The target was the DUF2283 domain-containing protein from Halobacteria.

Target sequence: MATVTYDAPEGVETVEVDAEKISDSGRVHGVRVQRSGGRYLHLPYSRLYSIETTEQEGKVDYSGP

Starting minibinder: SNERIYIVKVLLRDKATGRLILFAPRLVLSPRGRLRIFVPEIGGEKEVGVFNVPIEPSAEEIKRAVKAALEREYPKHEVEVEGVERVN

Backbone model:
Amino acid sequence: MATVTYDAPEGVETVEVDAEKISDSGRVHGVRVQRSGGRYLHLPYSRLYSIETTEQEGKVDYSGP
Amino acid sequence: SNERIYIVKVLLRDKATGRLILFAPRLVLSPRGRLRIFVPEIGGEKEVGVFNVPIEPSAEEIKRAVKAALEREYPKHEVEVEGVERVN
């Protein structure tokens, strides 16, 4: 389980997702978060506060372009 | 302005629990070699370090400065700097 905290139009939001659902965006310089229902959230690094997780949750792919 | 802006990918590992925090500090490098390091905070950002560096620093020189600043700011965590990318 990873907790993603970020800036959204309505204020600061926090979402919890499995860590393997977080990867480089491919669209923006930032991350992609796969949410429930197959929806994707693309977060530029300028909107990202933190991703909190444990080593047991698997590796977040932070190595992109 | 003539400032160069970087995003740095950082991993913090809690020394006691192993809990991980991943985030992306923002760096501002002046043309005269003054590197300012900012971490995100709710409501803005916090300046956590200022270093004199060469005017054309290597990625390694940048990573070393960021690691030093973050070790001071987060003494209960191990700091890994995973990447540096210029964004302007």

All structures and binding outcomes here were predicted by a model, and none was measured in an experiment.

The first step took the starting design as its template and made the mutation I42R. The binder's I42 sat in a loop, resting against the target's V12 and Y49. The mutation was disfavored by the calculation, which could no longer place the binder with confidence. A long, charged arginine was probably a poor match for a patch formed by a valine and an aromatic ring.

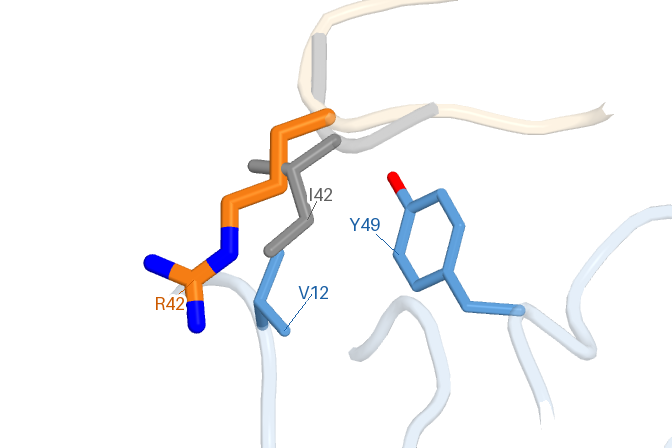
I42R beside target V12 and Y49, with the old side chain in gray, the new one in orange and the target's residues in blue. These views use one predicted model apiece and draw its polar contacts as dashes; a bond that most other predictions lack is treated as absent in the text.

Next came I21E, on the binder's second strand, where the isoleucine lay against the target's E52. This variant was a poorer predicted binder, and no reliable bound arrangement emerged. One plausible reason was that glutamate removed a nonpolar contact while bringing a negative charge close to another.

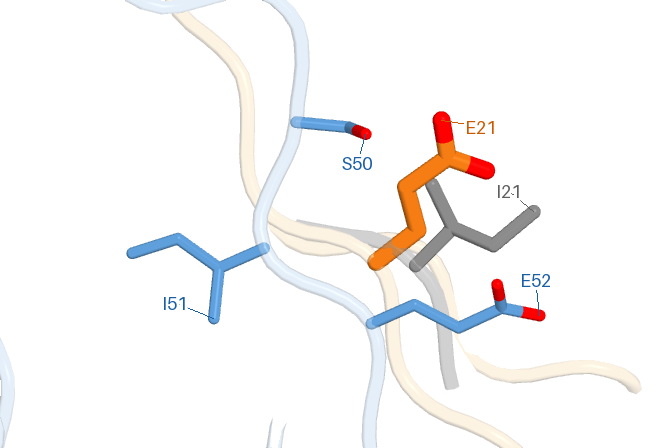
I21E with target S50, I51 and E52.

E41H changed a binder loop residue that only grazed the target's Y49. The calculation disfavored it. Histidine made the same marginal contact as glutamate, so the contacts did not explain the loss.

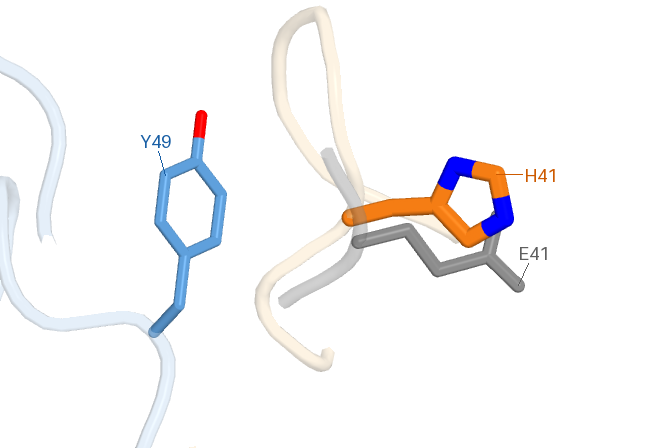
E41H near target Y49.

In the same loop, G43F put a large ring in place of a glycine that had only faint contact with the target's Y49. The result was a far poorer predicted binder, with no dependable position on the target. The loop may have needed glycine's small size or its unusual backbone freedom, though this step could not separate the two.

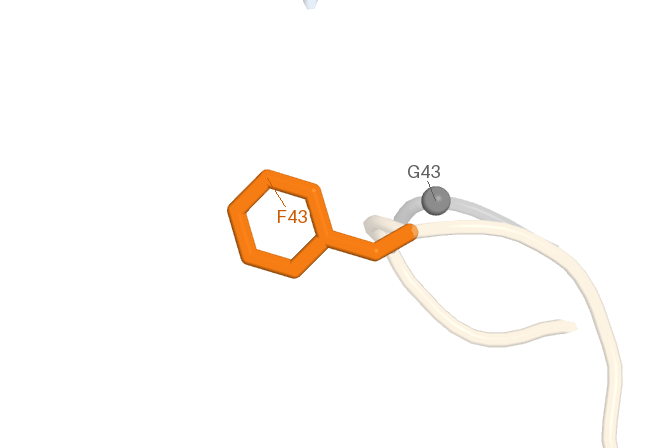
G43F, with no target residue close enough to be drawn.

I42S returned to the binder isoleucine that leaned on the target's V12 and Y49. It was disfavored by the calculation, and the starting design remained the template. As with arginine, the model could not settle on a complex. Serine is small and arginine large, so their shared problem was probably the loss of hydrophobic packing.

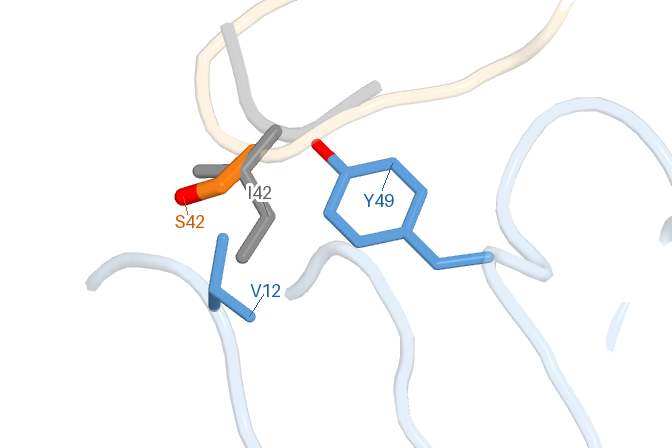
I42S with target V12 and Y49.

The next step was L22Y, on the binder's second strand. L22 formed a backbone-to-backbone hydrogen bond with the target's I51, and its side chain met the target's Y62. The mutant was a far better predicted binder and became the template. Tyrosine kept those interactions, added packing against the target's I51, K59 and V60, and hydrogen-bonded to the V60 backbone. Elsewhere, binder V10 gained a backbone hydrogen bond to target Y62, and binder E80 formed a salt bridge with target K59. Binder E85, however, stopped packing on target H29 and came near the like-charged target D24. The likely source of the gain was a ring that spanned the target's strand and neighboring loop, with a hydroxyl to fasten the loop in place.

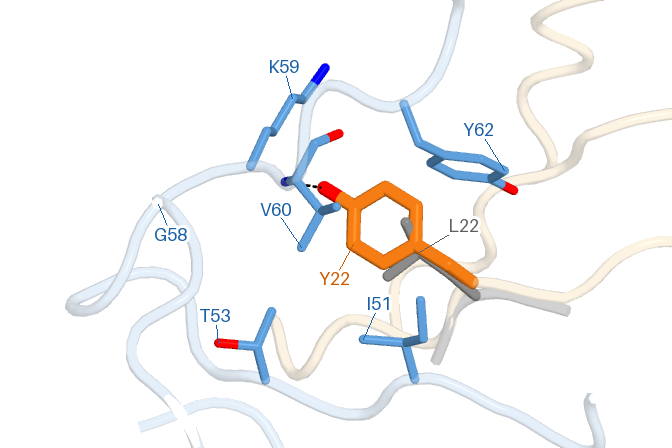
L22Y among target I51, T53, G58, K59, V60 and Y62.

With Y22 carried forward, I42L swapped the binder isoleucine touching the target's V12 and Y49 for its isomer. The calculation had no clear preference, and the template kept I42. Leucine reached the same target residues, suggesting that this patch tolerated different branching as long as the side chain stayed nonpolar and similar in size.

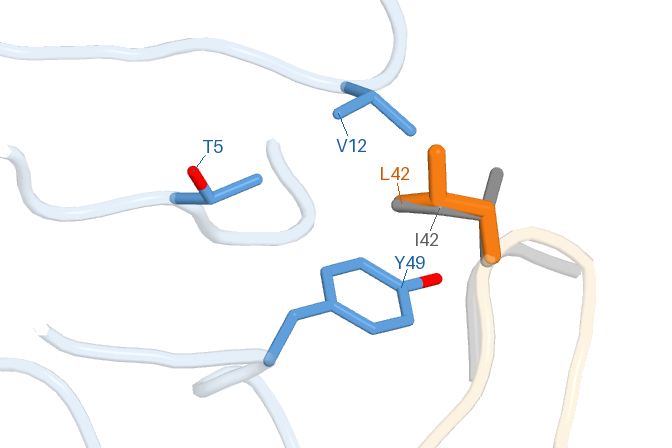
I42L with target T5, V12 and Y49.

L11W enlarged a residue on the binder's first strand that rested on the target's K59. Predicted binding was about the same, and the mutation was not kept. Tryptophan touched the target's V60 and Y62 as well as K59, while binder L20 reached target G58 and binder Y22 reached target Y45. In exchange, binder K9 and V10 lost interactions with target Y62, and the salt bridge from binder R13 to target E55 disappeared. The gains and losses may simply have cancelled.

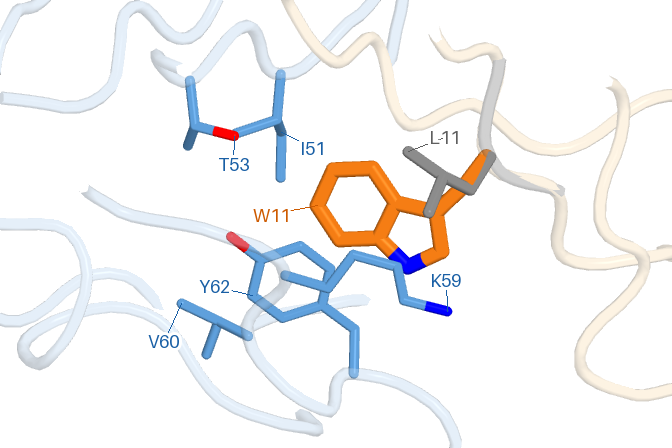
L11W with target I51, T53, K59, V60 and Y62.

On the binder's second strand, L20H replaced a leucine that paired its backbone with the target's T53 and packed against both T53 and T54. This made a poorer predicted binder. Histidine held on to T53 but lost T54, and binder R13 again lost its salt bridge to target E55. A flat, polar ring probably filled this spot less well than leucine.

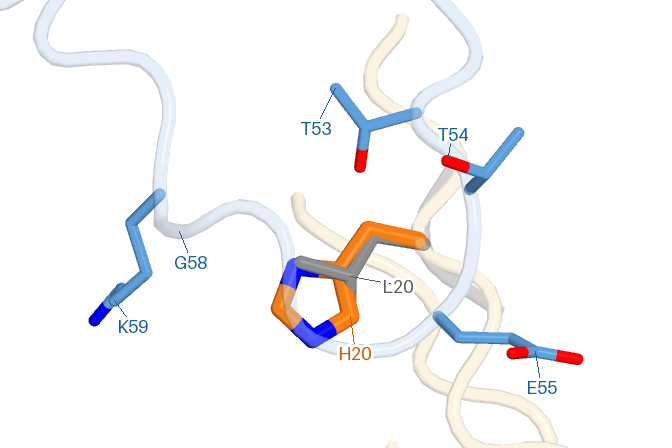
L20H beside target T53, T54, E55, G58 and K59.

I42V trimmed a carbon from the binder side chain that covered the target's V12 and Y49. The mutation was disfavored by the calculation. Valine still touched both residues, although the backbone hydrogen bond from binder V10 to target Y62 was lost. Taken with the leucine result, this suggested that nonpolar character alone was not enough, and that position 42 also needed sufficient bulk to fit snugly.

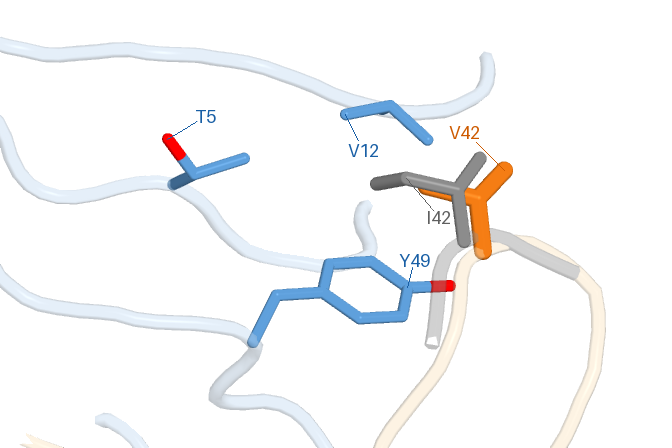
I42V with target T5, V12 and Y49.

G18N added a side chain on the binder's second strand, where glycine just brushed the target's E55. It was neither favored nor disfavored, so the template stayed as it was. Asparagine only skimmed the target's T54 and E55, probably too lightly to matter.

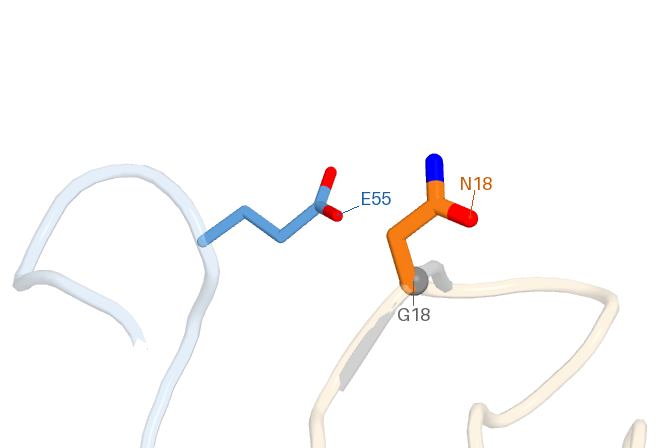
G18N near target E55.

E82K reversed a charge on the binder's sixth strand, at a glutamate with no consistent target contact. The calculation favored it, and K82 joined Y22 in the template. The lysine itself made only a glancing contact with the target's Y62, but binder K9 gained a hydrogen bond to the backbone of target G64. Meanwhile, binder V10 lost its hydrogen bond to target Y62, and binder Y22 and E80 lost their interactions with target K59. These shifts did not clearly explain the improvement. A longer-range attraction to the acidic target was one possibility.

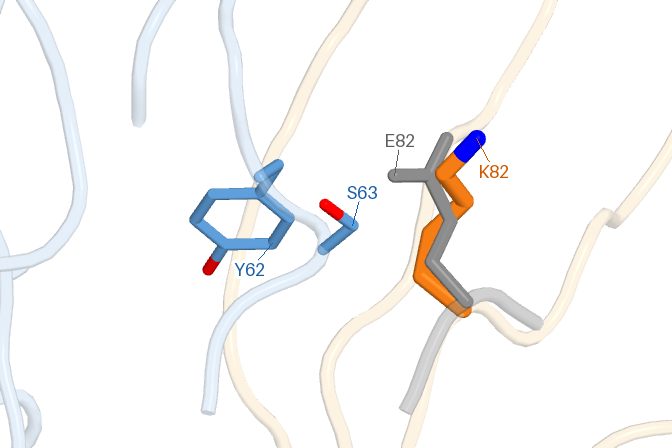
E82K with target Y62 and S63.

Y22L then restored the original leucine, with K82 now present. In this template, binder Y22 lay against the target's I51, V60 and Y62 and hydrogen-bonded to the V60 backbone. The reversion was a poorer predicted binder. Leucine kept the backbone pairing with I51 and still touched V60 and Y62, but it lost the I51 packing and the bond to V60. Binder L20 also slipped away from target E55. This supported the idea that tyrosine's reach and hydroxyl were useful in either background.

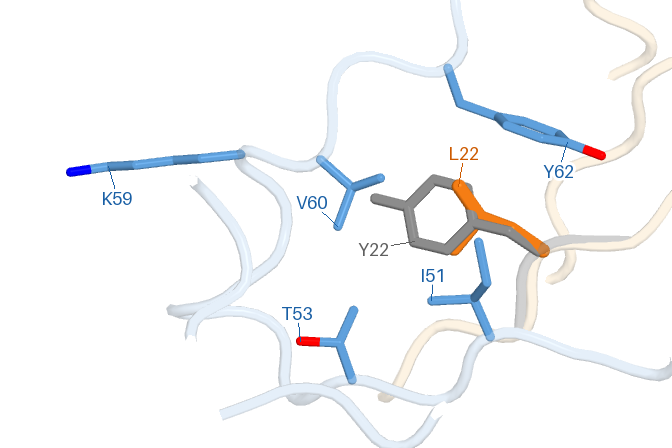
Y22L among target I51, T53, K59, V60 and Y62.

L20A shortened the binder leucine that now stretched across the target's T53, T54 and E55. It was disfavored by the calculation. Alanine preserved the backbone pairing with T53 but gave up the side-chain packing. Binder R19 picked up a contact with target T54, while binder R13 lost its salt bridge to target E55. As with histidine, pairing the strands seemed insufficient without a well-fitting nonpolar side chain above them.

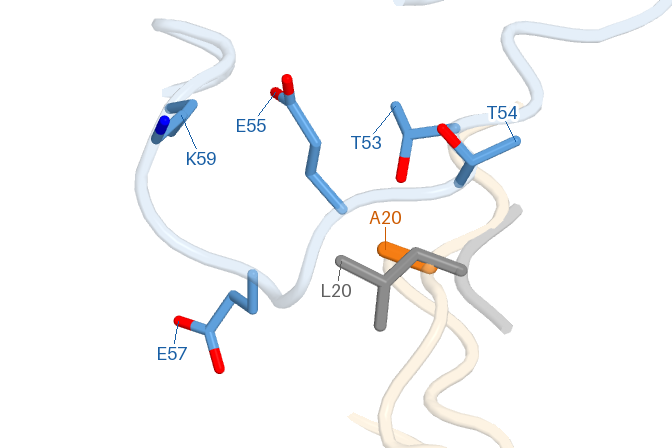
L20A with target T53, T54, E55, E57 and K59.

K9F altered the binder's first strand, where lysine ran along the target's Y45 and Y62 and hydrogen-bonded to the backbone of its S63 and G64. The calculation strongly disfavored this mutation. Phenylalanine still met both tyrosines but could not make the hydrogen bonds. The bond from the binder's F23 backbone to target Y62 also vanished, and binder E85 replaced binder V87 in packing against target H29. Lysine appeared to do two jobs, packing with its carbon chain and holding the target's tail with its amino group, and a plain ring could do only the first.

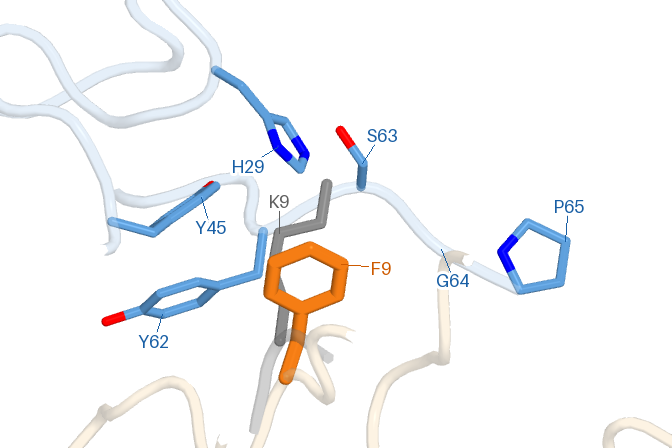
K9F with target H29, Y45, Y62, S63, G64 and P65.

F23Y added a hydroxyl to a second-strand binder residue whose contact was a hydrogen bond from its backbone to the target's Y62. The variant was a poorer predicted binder. Tyrosine kept that bond and gained packing against the target's Y49 and S50, while binder R19 reached target T54. The contacts did not account for the decline, although partly burying a hydroxyl without a partner could have carried a cost.

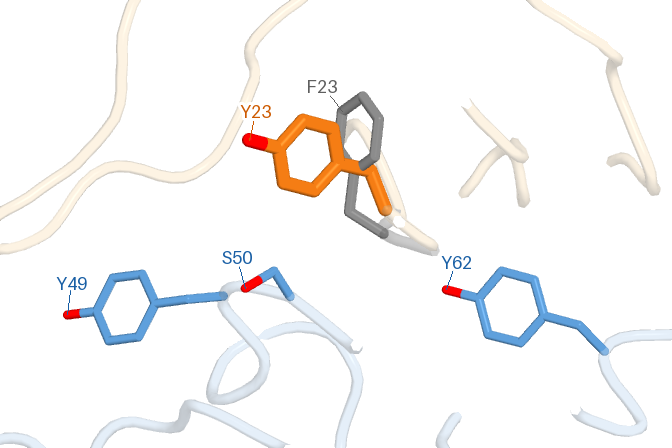
F23Y beside target Y49, S50 and Y62.

Y22W put a larger ring where the binder's tyrosine nestled among the target's I51, V60 and Y62 and bonded to the V60 backbone. It gave a far poorer predicted binder. Tryptophan kept the strand pairing and spread across the target's V31, Y45, L48, I51, Y62 and S63, but lost V60 altogether. Target Y62 also lost its packing with binder K9 and its hydrogen bond with binder F23. The bulky ring probably displaced the target's loop, and its broader contact did not make up for that.

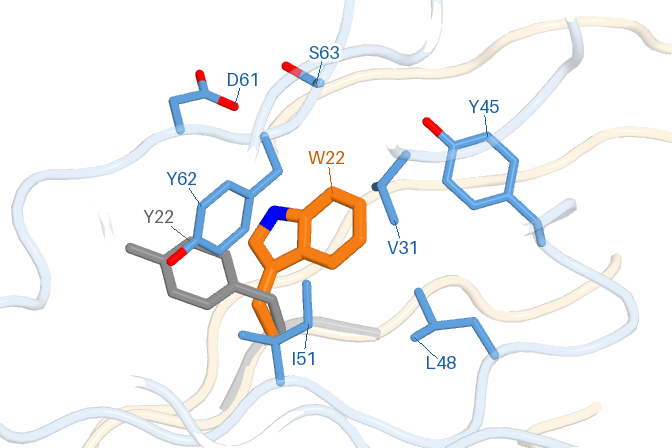
Y22W among target V31, Y45, L48, I51, D61, Y62 and S63.

Y22F removed only the hydroxyl through which the binder's tyrosine bonded to the target's V60 backbone. The mutation was disfavored by the calculation. Phenylalanine stayed paired with the target's I51 and packed against its Y45, L48, I51 and Y62, but no longer met V60. Despite some new packing elsewhere, binder K9 lost its hydrogen bond to target G64, and binder R13 its salt bridge to target E55. This was the most direct sign that the hydroxyl mattered, probably by anchoring the target's loop.

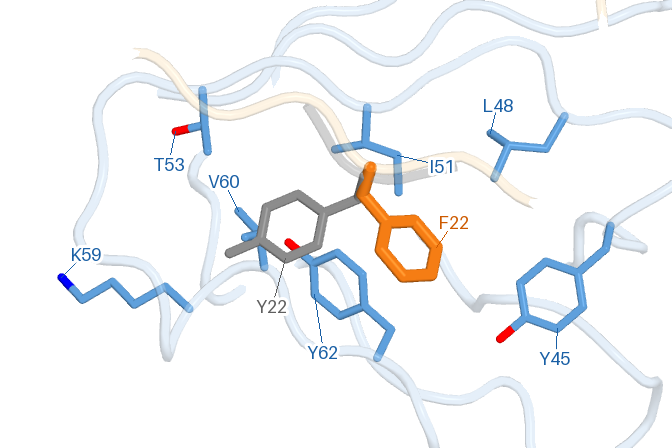
Y22F with target Y45, L48, I51, T53, K59, V60 and Y62.

The best design overall was L22Y+E82K, a far better predicted binder than the starting design, with a confidently modelled interface.

Final sequence: SNERIYIVKVLLRDKATGRLIYFAPRLVLSPRGRLRIFVPEIGGEKEVGVFNVPIEPSAEEIKRAVKAALEREYPKHEVEVKGVERVN

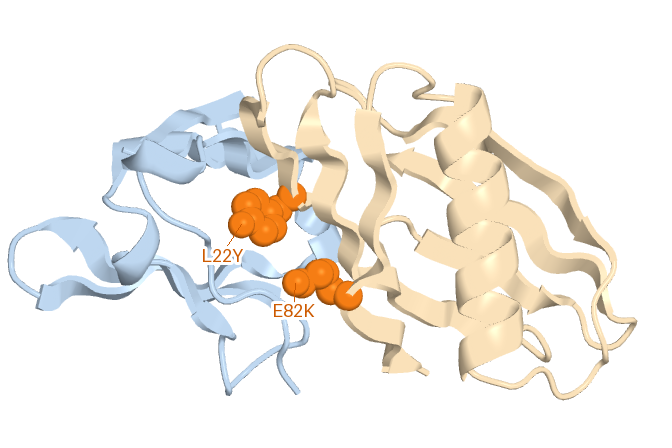
The whole final complex, with the target in pale blue, the binder in pale orange and the L22Y+E82K side chains as orange spheres.

For this target, the predictions favored a binder strand that paired with the target's T53 and I51 through the backbones of positions 20 and 22. Tyrosine was the best residue tried at binder position 22, apparently because it combined a fitting ring with a hydrogen bond to target V60. Binder position 20 preferred leucine to histidine or alanine. Position 9 preferred a lysine that could both pack against the target's Y45 and Y62 and bond to its tail. At binder position 42, isoleucine or leucine suited the target's V12 and Y49, and lysine beat glutamate at binder position 82 for less certain reasons.

The predictions argued against a polar or smaller residue at binder position 42, an acid at position 21 next to target E52, histidine at binder position 41 and tyrosine at 23. Their heaviest penalties fell on the large rings introduced by G43F, K9F and Y22W. Touching more of the target was not enough to improve predicted binding, and the favored design combined close nonpolar packing with hydrogen bonds to the target's backbone.